The target is an SRPBCC family protein from Actinomycetes. Its site is built from helices, strands and loops, with many aromatic and aliphatic side chains alongside charged and polar ones.

Target sequence: MRKKLITEVSGVVAAPVDRVWRALLDDRPRYEMKTELGEHTVAYQGGWWYRGEWAVVADPEGTRVIHRVYDVAERLSWAVTLVNKFFHGFDEQTRRSFAEGLARIGERLGCAARLT

The binder is a nanobody of 121 residues, numbered sequentially along the chain rather than by an antibody scheme.

Starting sequence: QVQLVESGGGLVQAGGSLRLSCAASGFTLSDQITAWYRQAPGKEREWVAAISLITGATRYADSVKGRFTISRDNAKNTVYLQMNSLKPEDTAVYYCNVIRLGGGFFPENYWGQGTQVTVSA

Structure prediction before any mutation:
């Protein structure tokens, strides 16, 4: 499967990995998308283009949460320039939304959370 | 309550035109990707067209290029699909889809209930 990275964001939550992972799983929506669940990873893939991946890993300050968004649309339908134009602004939107998610998790767990 | 409602479907002769509407309620269409899909009897749902509501950029499946136009009216919180030069092969239920980047770690993925388009020979 070919995929093109659209955006990547990360943050750190000052809590142990297992606590952060459970909190992230509790926030998961019920999608009718293909779901790939692993140890401290989850991916959703659906529609004509979307793949989102989330992972948590240990960090000296607690847990790092990493989120990547990919375009998985058929490559023959898209020039790189047209893909860049279509998804322009998504990194800013994703970063803003991710910061809100970090803030919510930090509030729920009673700890600091920040974008990196 | 978030809801997408499609309208504008109907019966039309080949060569005719229809305009579909996808109206959103419970949230504002502003920074999402909105797409049209269709599903013909006995076939899998297929993508038709998409618009980025951040940039206004549009994309079309090859089977509809030059005949269909996706557009938006932000004041009416609505996305449209103008379908011209309709063919019997365009007969399907047409669905609106929104991927909403907001409020958390995970995007929201909404579908409407569909509107029937029937194109007679």
């Amino acid at each position: 499967m070919r995929k093109k990275l659209i955006t990547e964001v990360s943050g750190v939550v000052a809590a142990p990995v297992d606590r952060v992972w459970r909190a992230l799983l509790d926030d998961r929506p019920r999608y009718e998308m293909k779901t790939e669940l692993g140890e401290h990873t989850v991916a959703y893939q659906g529609g004509w283009w979307y793949r989102g991946e989330w992972a948590v890993v240990a960090d000296p300050e607690g847990t790092r949460v990493i989120h990547r968004v990919y375009d998985v649309a058929e490559r023959l339908s898209w020039a790189v320039t047209l893909v860049n134009k279509f998804f322009h602004g998504f990194d800013e939107q994703t970063r803003r939304s991710f910061a809100e998610g970090l803030a919510r998790i930090g509030e729920r767990l009673g700890c600091a959370a920040r974008l990196t | 309550q978030v809801q997408l409602v499609e309208s504008g479907g109907g019966l039309v002769q080949a060569g005719g035109s229809l305009r579909l509407s996808c109206a959103a309620s419970g949230f504002t269409l502003s920074d999402q990707i909105t797409a049209w899909y269709r599903q013909a009897p006995g076939k899998e749902r297929e993508w038709v067209a998409a618009i980025s509501l951040i940039t206004g950029a549009t994309r079309y499946a090859d089977s509809v290029k030059g005949r269909f136009t996706i557009s938006r009216d932000n004041a009416k919180n609505t996305v449209y699909l103008q379908m011209n030069s309709l063919k019997p092969e365009d007969t399907a239920v047409y669905y609106c889809n929104v991927i909403r980047l907001g409020g958390g770690f995970f995007p929201e993925n909404y579908w409407g209930q569909g509107t029937q388009v029937t194109v007679s020979a």

All structures and changes in binding described here are computed, and none has been checked by measurement. Each step makes a replacement in the reference, meaning the best design so far, which is initially the starting sequence.

## Step 1: S52N

Q: What does S52N do in the binder's CDR2 loop?

A: It ranks about the same and is not kept. Ser52 rests against target Phe86 and hydrogen-bonds to its backbone. Asparagine does both and adds a bond to the backbone of target His88, while binder Asp31 gains one to target Gln93. Extra hydrogen bonds need not improve a design.

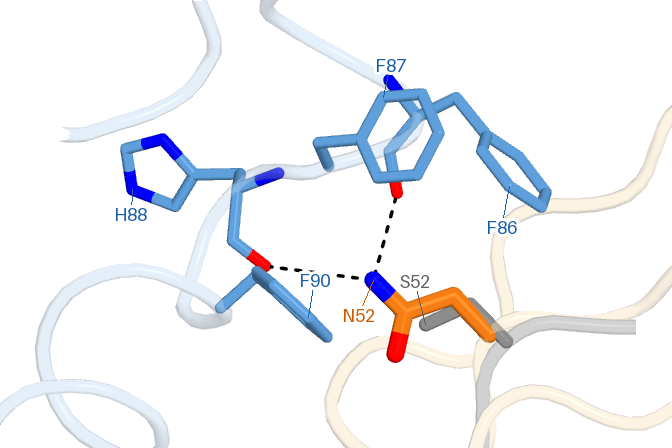
S52N beside target Phe86 and His88, with the old side chain gray, the new one orange and target residues blue. Here and below, any dashes link polar atoms that lie close in one sampled model; the description keeps to bonds found in a majority of the models.

## Step 2: F105N

Q: How does F105N, a small amide for a ring in CDR3, fare?

A: Computed binding goes down, so Phe105 stays. Its ring lies among target Phe98, Gly101, Leu102 and Ile105, and its backbone bonds to target Trp54. Asparagine reaches the target's Leu24 and Asp27 but gives up Phe98, Leu102 and the Trp54 bond. It is probably too small and polar for this hydrophobic pocket.

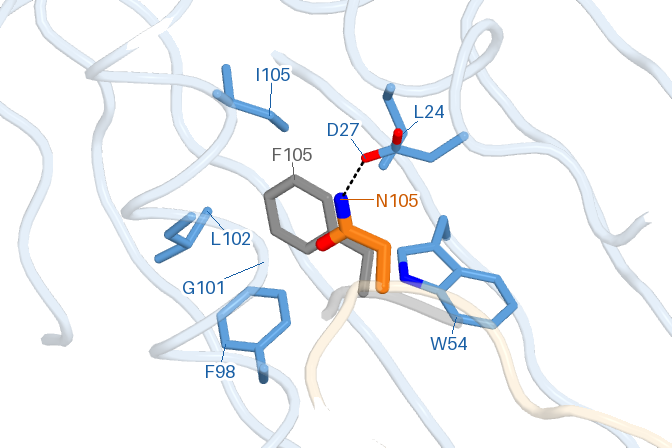
F105N among target Asp27, Trp54, Phe98 and Leu102.

## Step 3: R59Y

Q: What follows from R59Y in CDR2?

A: Predicted affinity is essentially unchanged, and the reference stands. Like arginine, tyrosine lies against target Trp78 and Phe86, and it also touches target Leu82 and bonds to its backbone. The positive charge appears dispensable.

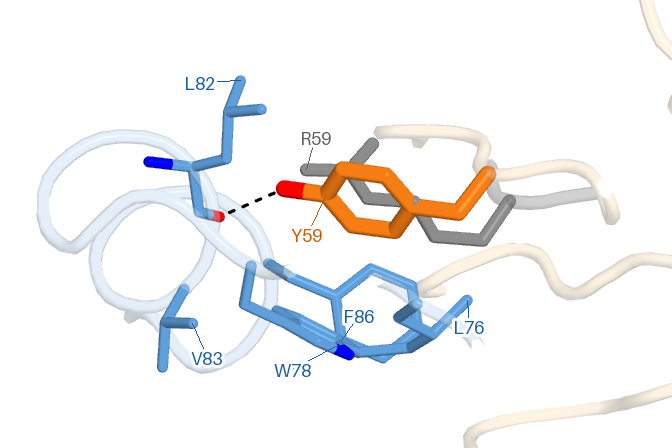
R59Y with target Trp78, Leu82 and Phe86.

## Step 4: G102E

Q: Does adding an acidic side chain to CDR3 with G102E matter?

A: The ranking hardly moves, and glycine is retained. Either residue bonds to target Ser97 through its own backbone, and the glutamate side chain finds no partner.

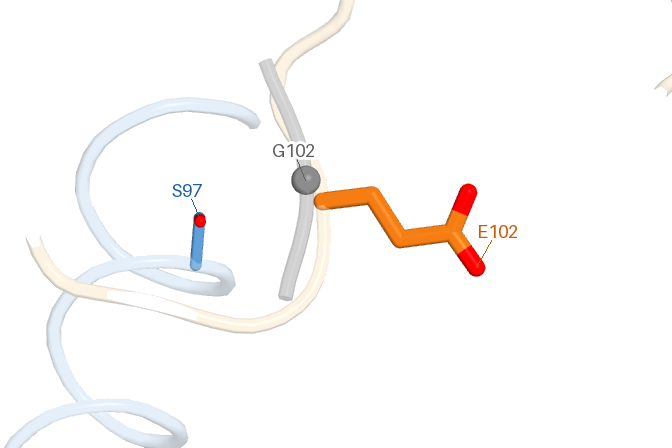
G102E next to target Ser97.

## Step 5: S52I

Q: How does CDR2 respond to the branched, nonpolar replacement S52I?

A: The modelled interaction gets weaker, so serine remains. Isoleucine still touches target Phe86, but its side chain cannot bond to that residue's backbone. Binder Asp31 and Ile54 also lose contact with target Gln93 and Gly89, respectively. Since asparagine is tolerated, this position seems to prefer a compact polar residue.

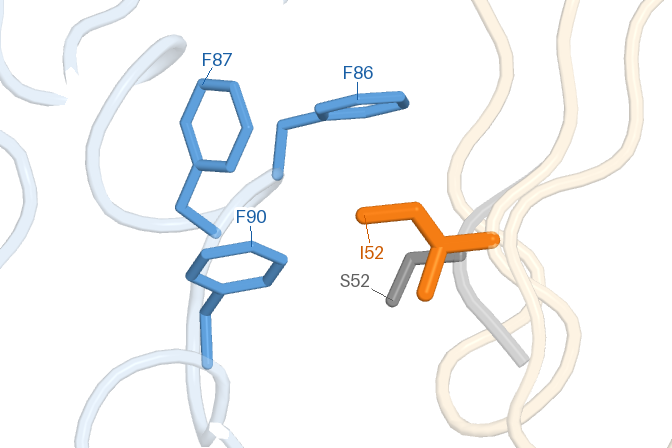
S52I with target Phe86, Phe87 and Phe90.

## Step 6: F106K

Q: What happens when F106K puts a positive charge in CDR3?

A: The result is a predicted loss, and lysine is dropped. Phe106 nestles among target Leu24, Asp27, Arg28, Pro29, Tyr44 and Trp54. Lysine bonds to the Asp27 backbone but leaves Leu24, Tyr44 and Trp54. New contacts elsewhere, including some from the binder's framework, apparently cannot make up for the missing ring.

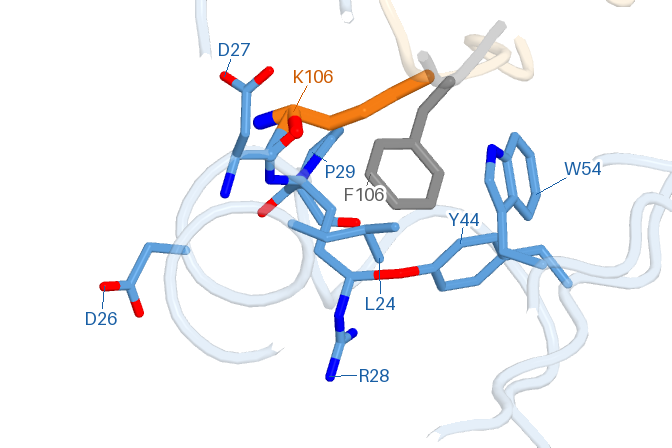
F106K among target Leu24, Asp27, Tyr44 and Trp54.

## Step 7: A57S

Q: What is the effect of adding a hydroxyl to CDR2 with A57S?

A: Computed binding holds level, leaving the reference as it is. Serine touches target Phe86 just as alanine does, and its hydroxyl forms no bond across the interface.

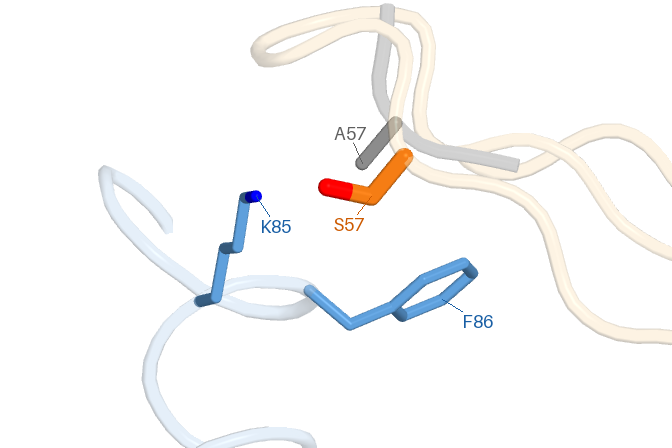
A57S beside target Lys85 and Phe86.

## Step 8: F105R

Q: Where does F105R, with its long charged side chain in CDR3, rank?

A: It ranks worse and is set aside. Arginine forms a salt bridge with target Asp27 and bonds to the backbones of target Leu24 and Asp27, but abandons the helical patch that phenylalanine covers. Binder Gly102 and Gly103 also lose their bonds to target Ser97 and Arg104, respectively. Charge pairing seems a poor substitute for hydrophobic burial here.

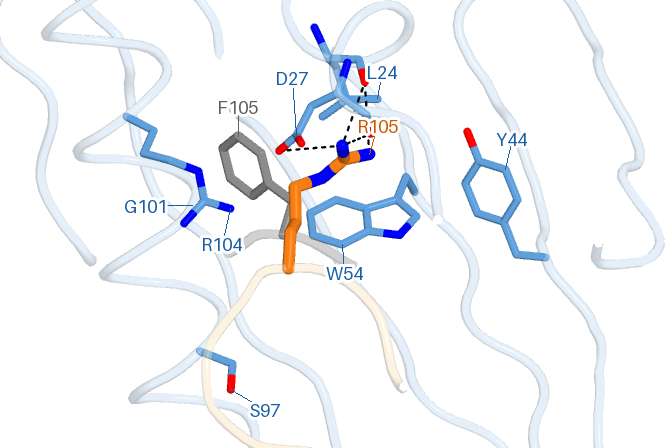
F105R with target Leu24, Asp27, Trp54 and Arg104.

## Step 9: A57W

Q: What does the much larger side chain of A57W do in CDR2?

A: No real change in affinity is predicted, so alanine stays. Tryptophan keeps the contact with target Phe86 and extends to target Lys85. With alanine, serine and tryptophan ranking alike, the position probably has room to spare.

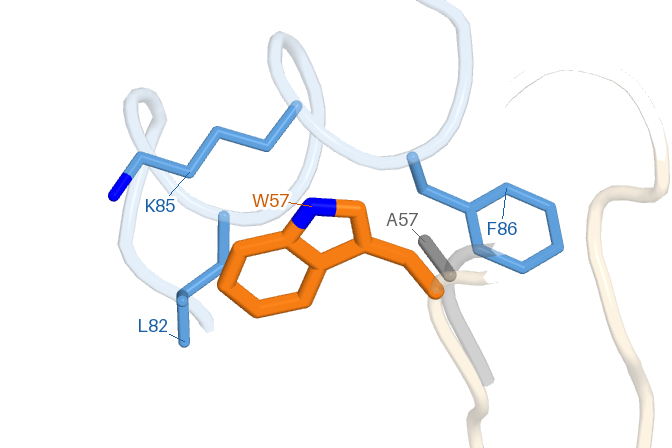
A57W near target Leu82, Lys85 and Phe86.

## Step 10: I99L

Q: Does exchanging isomers with I99L in CDR3 make a difference?

A: Yes, it is expected to enhance affinity, and this design becomes the reference. Isoleucine touches target Tyr50, whereas leucine reaches target Trp49 as well. Moving the branch point outward plausibly gives a closer fit to these rings without adding bulk.

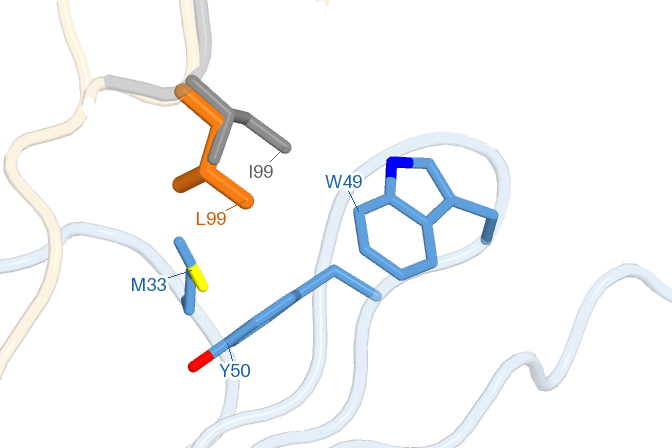
I99L with target Met33, Trp49 and Tyr50.

## Step 11: F106Y

Q: What comes of F106Y, which adds a hydroxyl to a CDR3 ring?

A: It is expected to reduce affinity and is not carried forward. Tyrosine keeps most of phenylalanine's neighbours but trades packing against target Leu24 for a bond to its backbone. On either side, binder Phe105 loses its backbone bond to target Trp54, and binder Pro107 no longer touches that residue. Accommodating the hydroxyl may shift the loop.

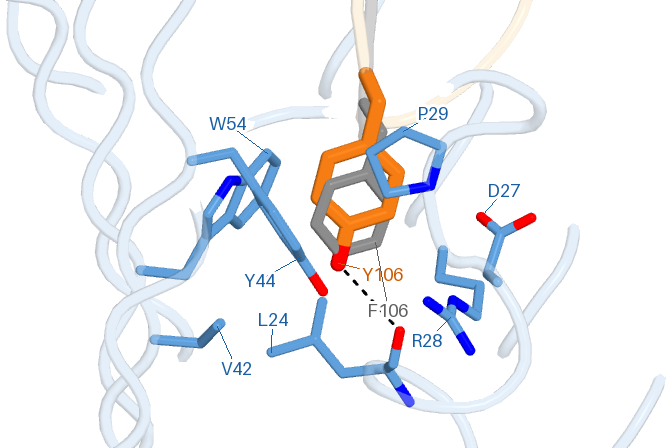
F106Y among target Leu24, Pro29, Tyr44 and Trp54.

## Step 12: N109Y

Q: How does N109Y, near the end of CDR3, compare with the reference?

A: It ranks better and joins I99L in the new reference. Asparagine already touches target Tyr31 and Met33; tyrosine keeps both and bonds to the backbone of target Gly47. Binder Leu99 also gains contact with target Phe90, and binder Pro107 packs against target Tyr31. The benefit may come from both longer reach and a better seated loop.

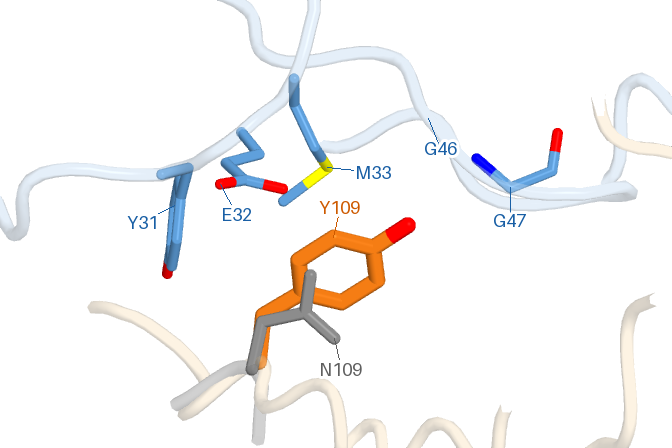
N109Y with target Tyr31, Met33 and Gly47.

## Step 13: D31N

Q: What happens when D31N removes a negative charge from CDR1?

A: The modelled interaction gets stronger, and the reference takes on this replacement too. Aspartate simply rests against target Gln93, while asparagine also hydrogen-bonds to it. An amide can both donate and accept, which may suit a glutamine partner. The predicted gain comes even though binder Pro107 loses contact with target Tyr50.

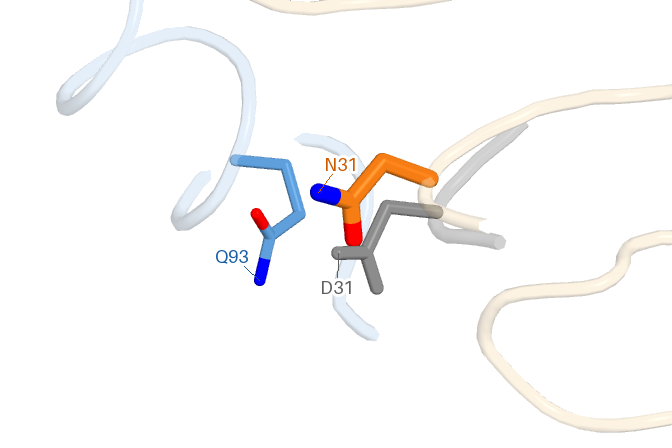
D31N beside target Gln93.

## Step 14: F106Y

Q: With Tyr109 and Asn31 now in the binder, how does F106Y fare?

A: The predicted loss is large, and phenylalanine stays. Tyrosine again swaps packing against target Leu24 for a bond to its backbone. This time binder Asn31 exchanges its side-chain bond and packing with target Gln93 for a backbone bond, and binder Ile54 parts from target Phe90. These changes in other loops may explain the heavier penalty.

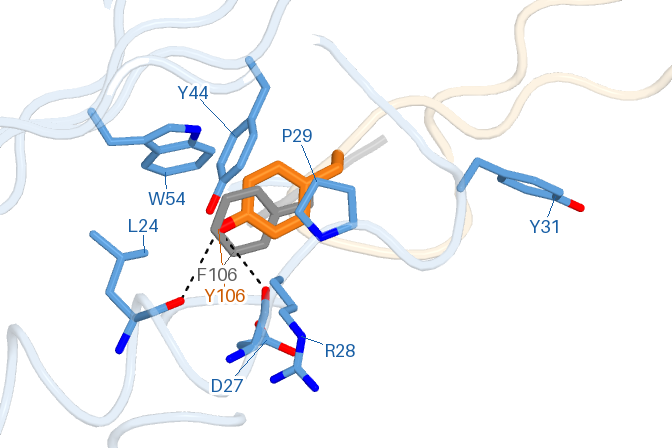
F106Y with target Leu24, Tyr31, Tyr44 and Trp54.

## Step 15: I54R

Q: What is the outcome of making CDR2 more basic with I54R?

A: Computed binding goes down, so the reference keeps Ile54. Isoleucine lies against target Gly89, Phe90 and Gln93. Of these, arginine retains only Gly89, while adding a salt bridge to target Glu92 and a bond to the backbone of target His88. The lost packing probably outweighs polar contacts that must compete with water.

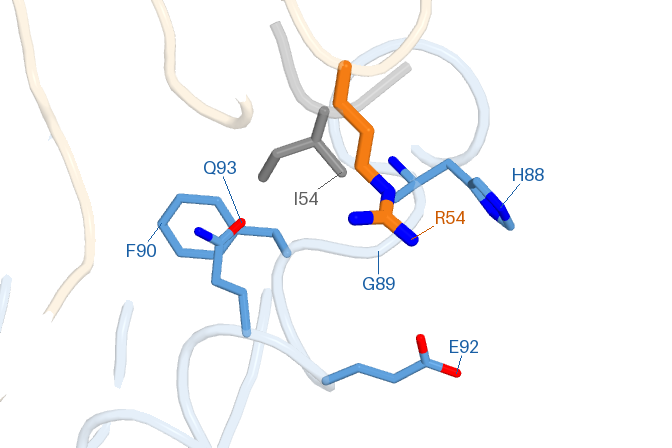
I54R among target His88, Phe90, Glu92 and Gln93.

## Step 16: F105L

Q: How does an aliphatic side chain compare with the CDR3 ring in F105L?

A: The two rank about equally, and the reference is unchanged. Leucine preserves the contacts with target Phe98, Gly101, Leu102 and Ile105 and the backbone bond to target Trp54, and it adds target Leu24. Set beside asparagine and arginine, this suggests that the pocket needs hydrophobic bulk, aromatic or not.

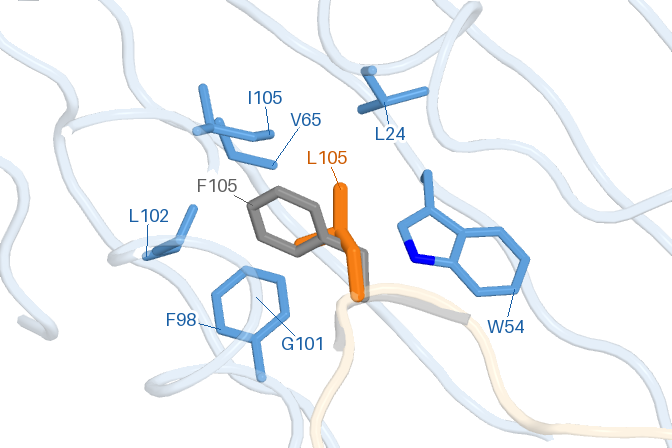
F105L among target Leu24, Phe98, Leu102 and Ile105.

## Step 17: P107M

Q: What does P107M, a flexible residue for a rigid one, do to CDR3?

A: It brings a predicted loss, so proline remains. Methionine keeps the backbone bond to target Tyr31, but its packing moves from target Tyr31 and Trp54 to target Tyr50 and Phe90. Binder Asn31 and Tyr37 also lose their bonds to target Gln93 and Trp48, respectively. Proline may hold the loop in a shape that supports the wider interface.

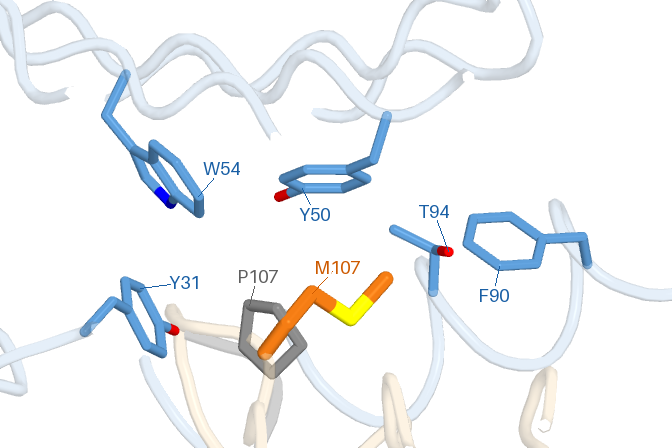
P107M with target Tyr31, Tyr50, Trp54 and Phe90.

## The resulting design

The best design overall is D31N/I99L/N109Y. It ranks far better than the start, and its interface is predicted with confidence.

Final sequence: QVQLVESGGGLVQAGGSLRLSCAASGFTLSNQITAWYRQAPGKEREWVAAISLITGATRYADSVKGRFTISRDNAKNTVYLQMNSLKPEDTAVYYCNVLRLGGGFFPEYYWGQGTQVTVSA

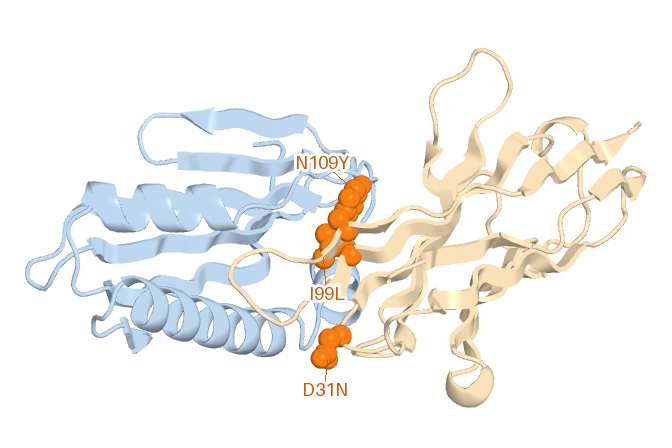
The whole final complex, with the target pale blue, the binder pale orange and the side chains of D31N/I99L/N109Y as orange spheres.

## What this target wants from a binder

The predictions favor a hydrophobic anchor in the binder's CDR3. Position 105 takes phenylalanine or leucine, while asparagine and arginine rank worse. Position 106 prefers phenylalanine to lysine and even to tyrosine, and 107 prefers proline to methionine.

Around that anchor, they favor binder Leu99 against target Trp49 and Tyr50, binder Tyr109 reaching the backbone of target Gly47, and a neutral amide at binder position 31 facing target Gln93. In CDR2, position 54 does better with nonpolar isoleucine than with arginine, and 52 with serine or asparagine than with isoleucine. Because the Ser52 hydrogen bond is absent from the final model, shape may matter there as much as polarity.

Binder positions 57, 59 and 102 tolerate the replacements tried, without a predicted gain. Binder Ile33, Tyr37 and Trp47 also meet aromatic residues of the target, but their importance is untested.

The main thing to avoid is trading well-fitted nonpolar packing for polar contacts. At binder positions 54, 105 and 106, every such trade lowers predicted affinity, despite the new hydrogen bonds or salt bridges it brings.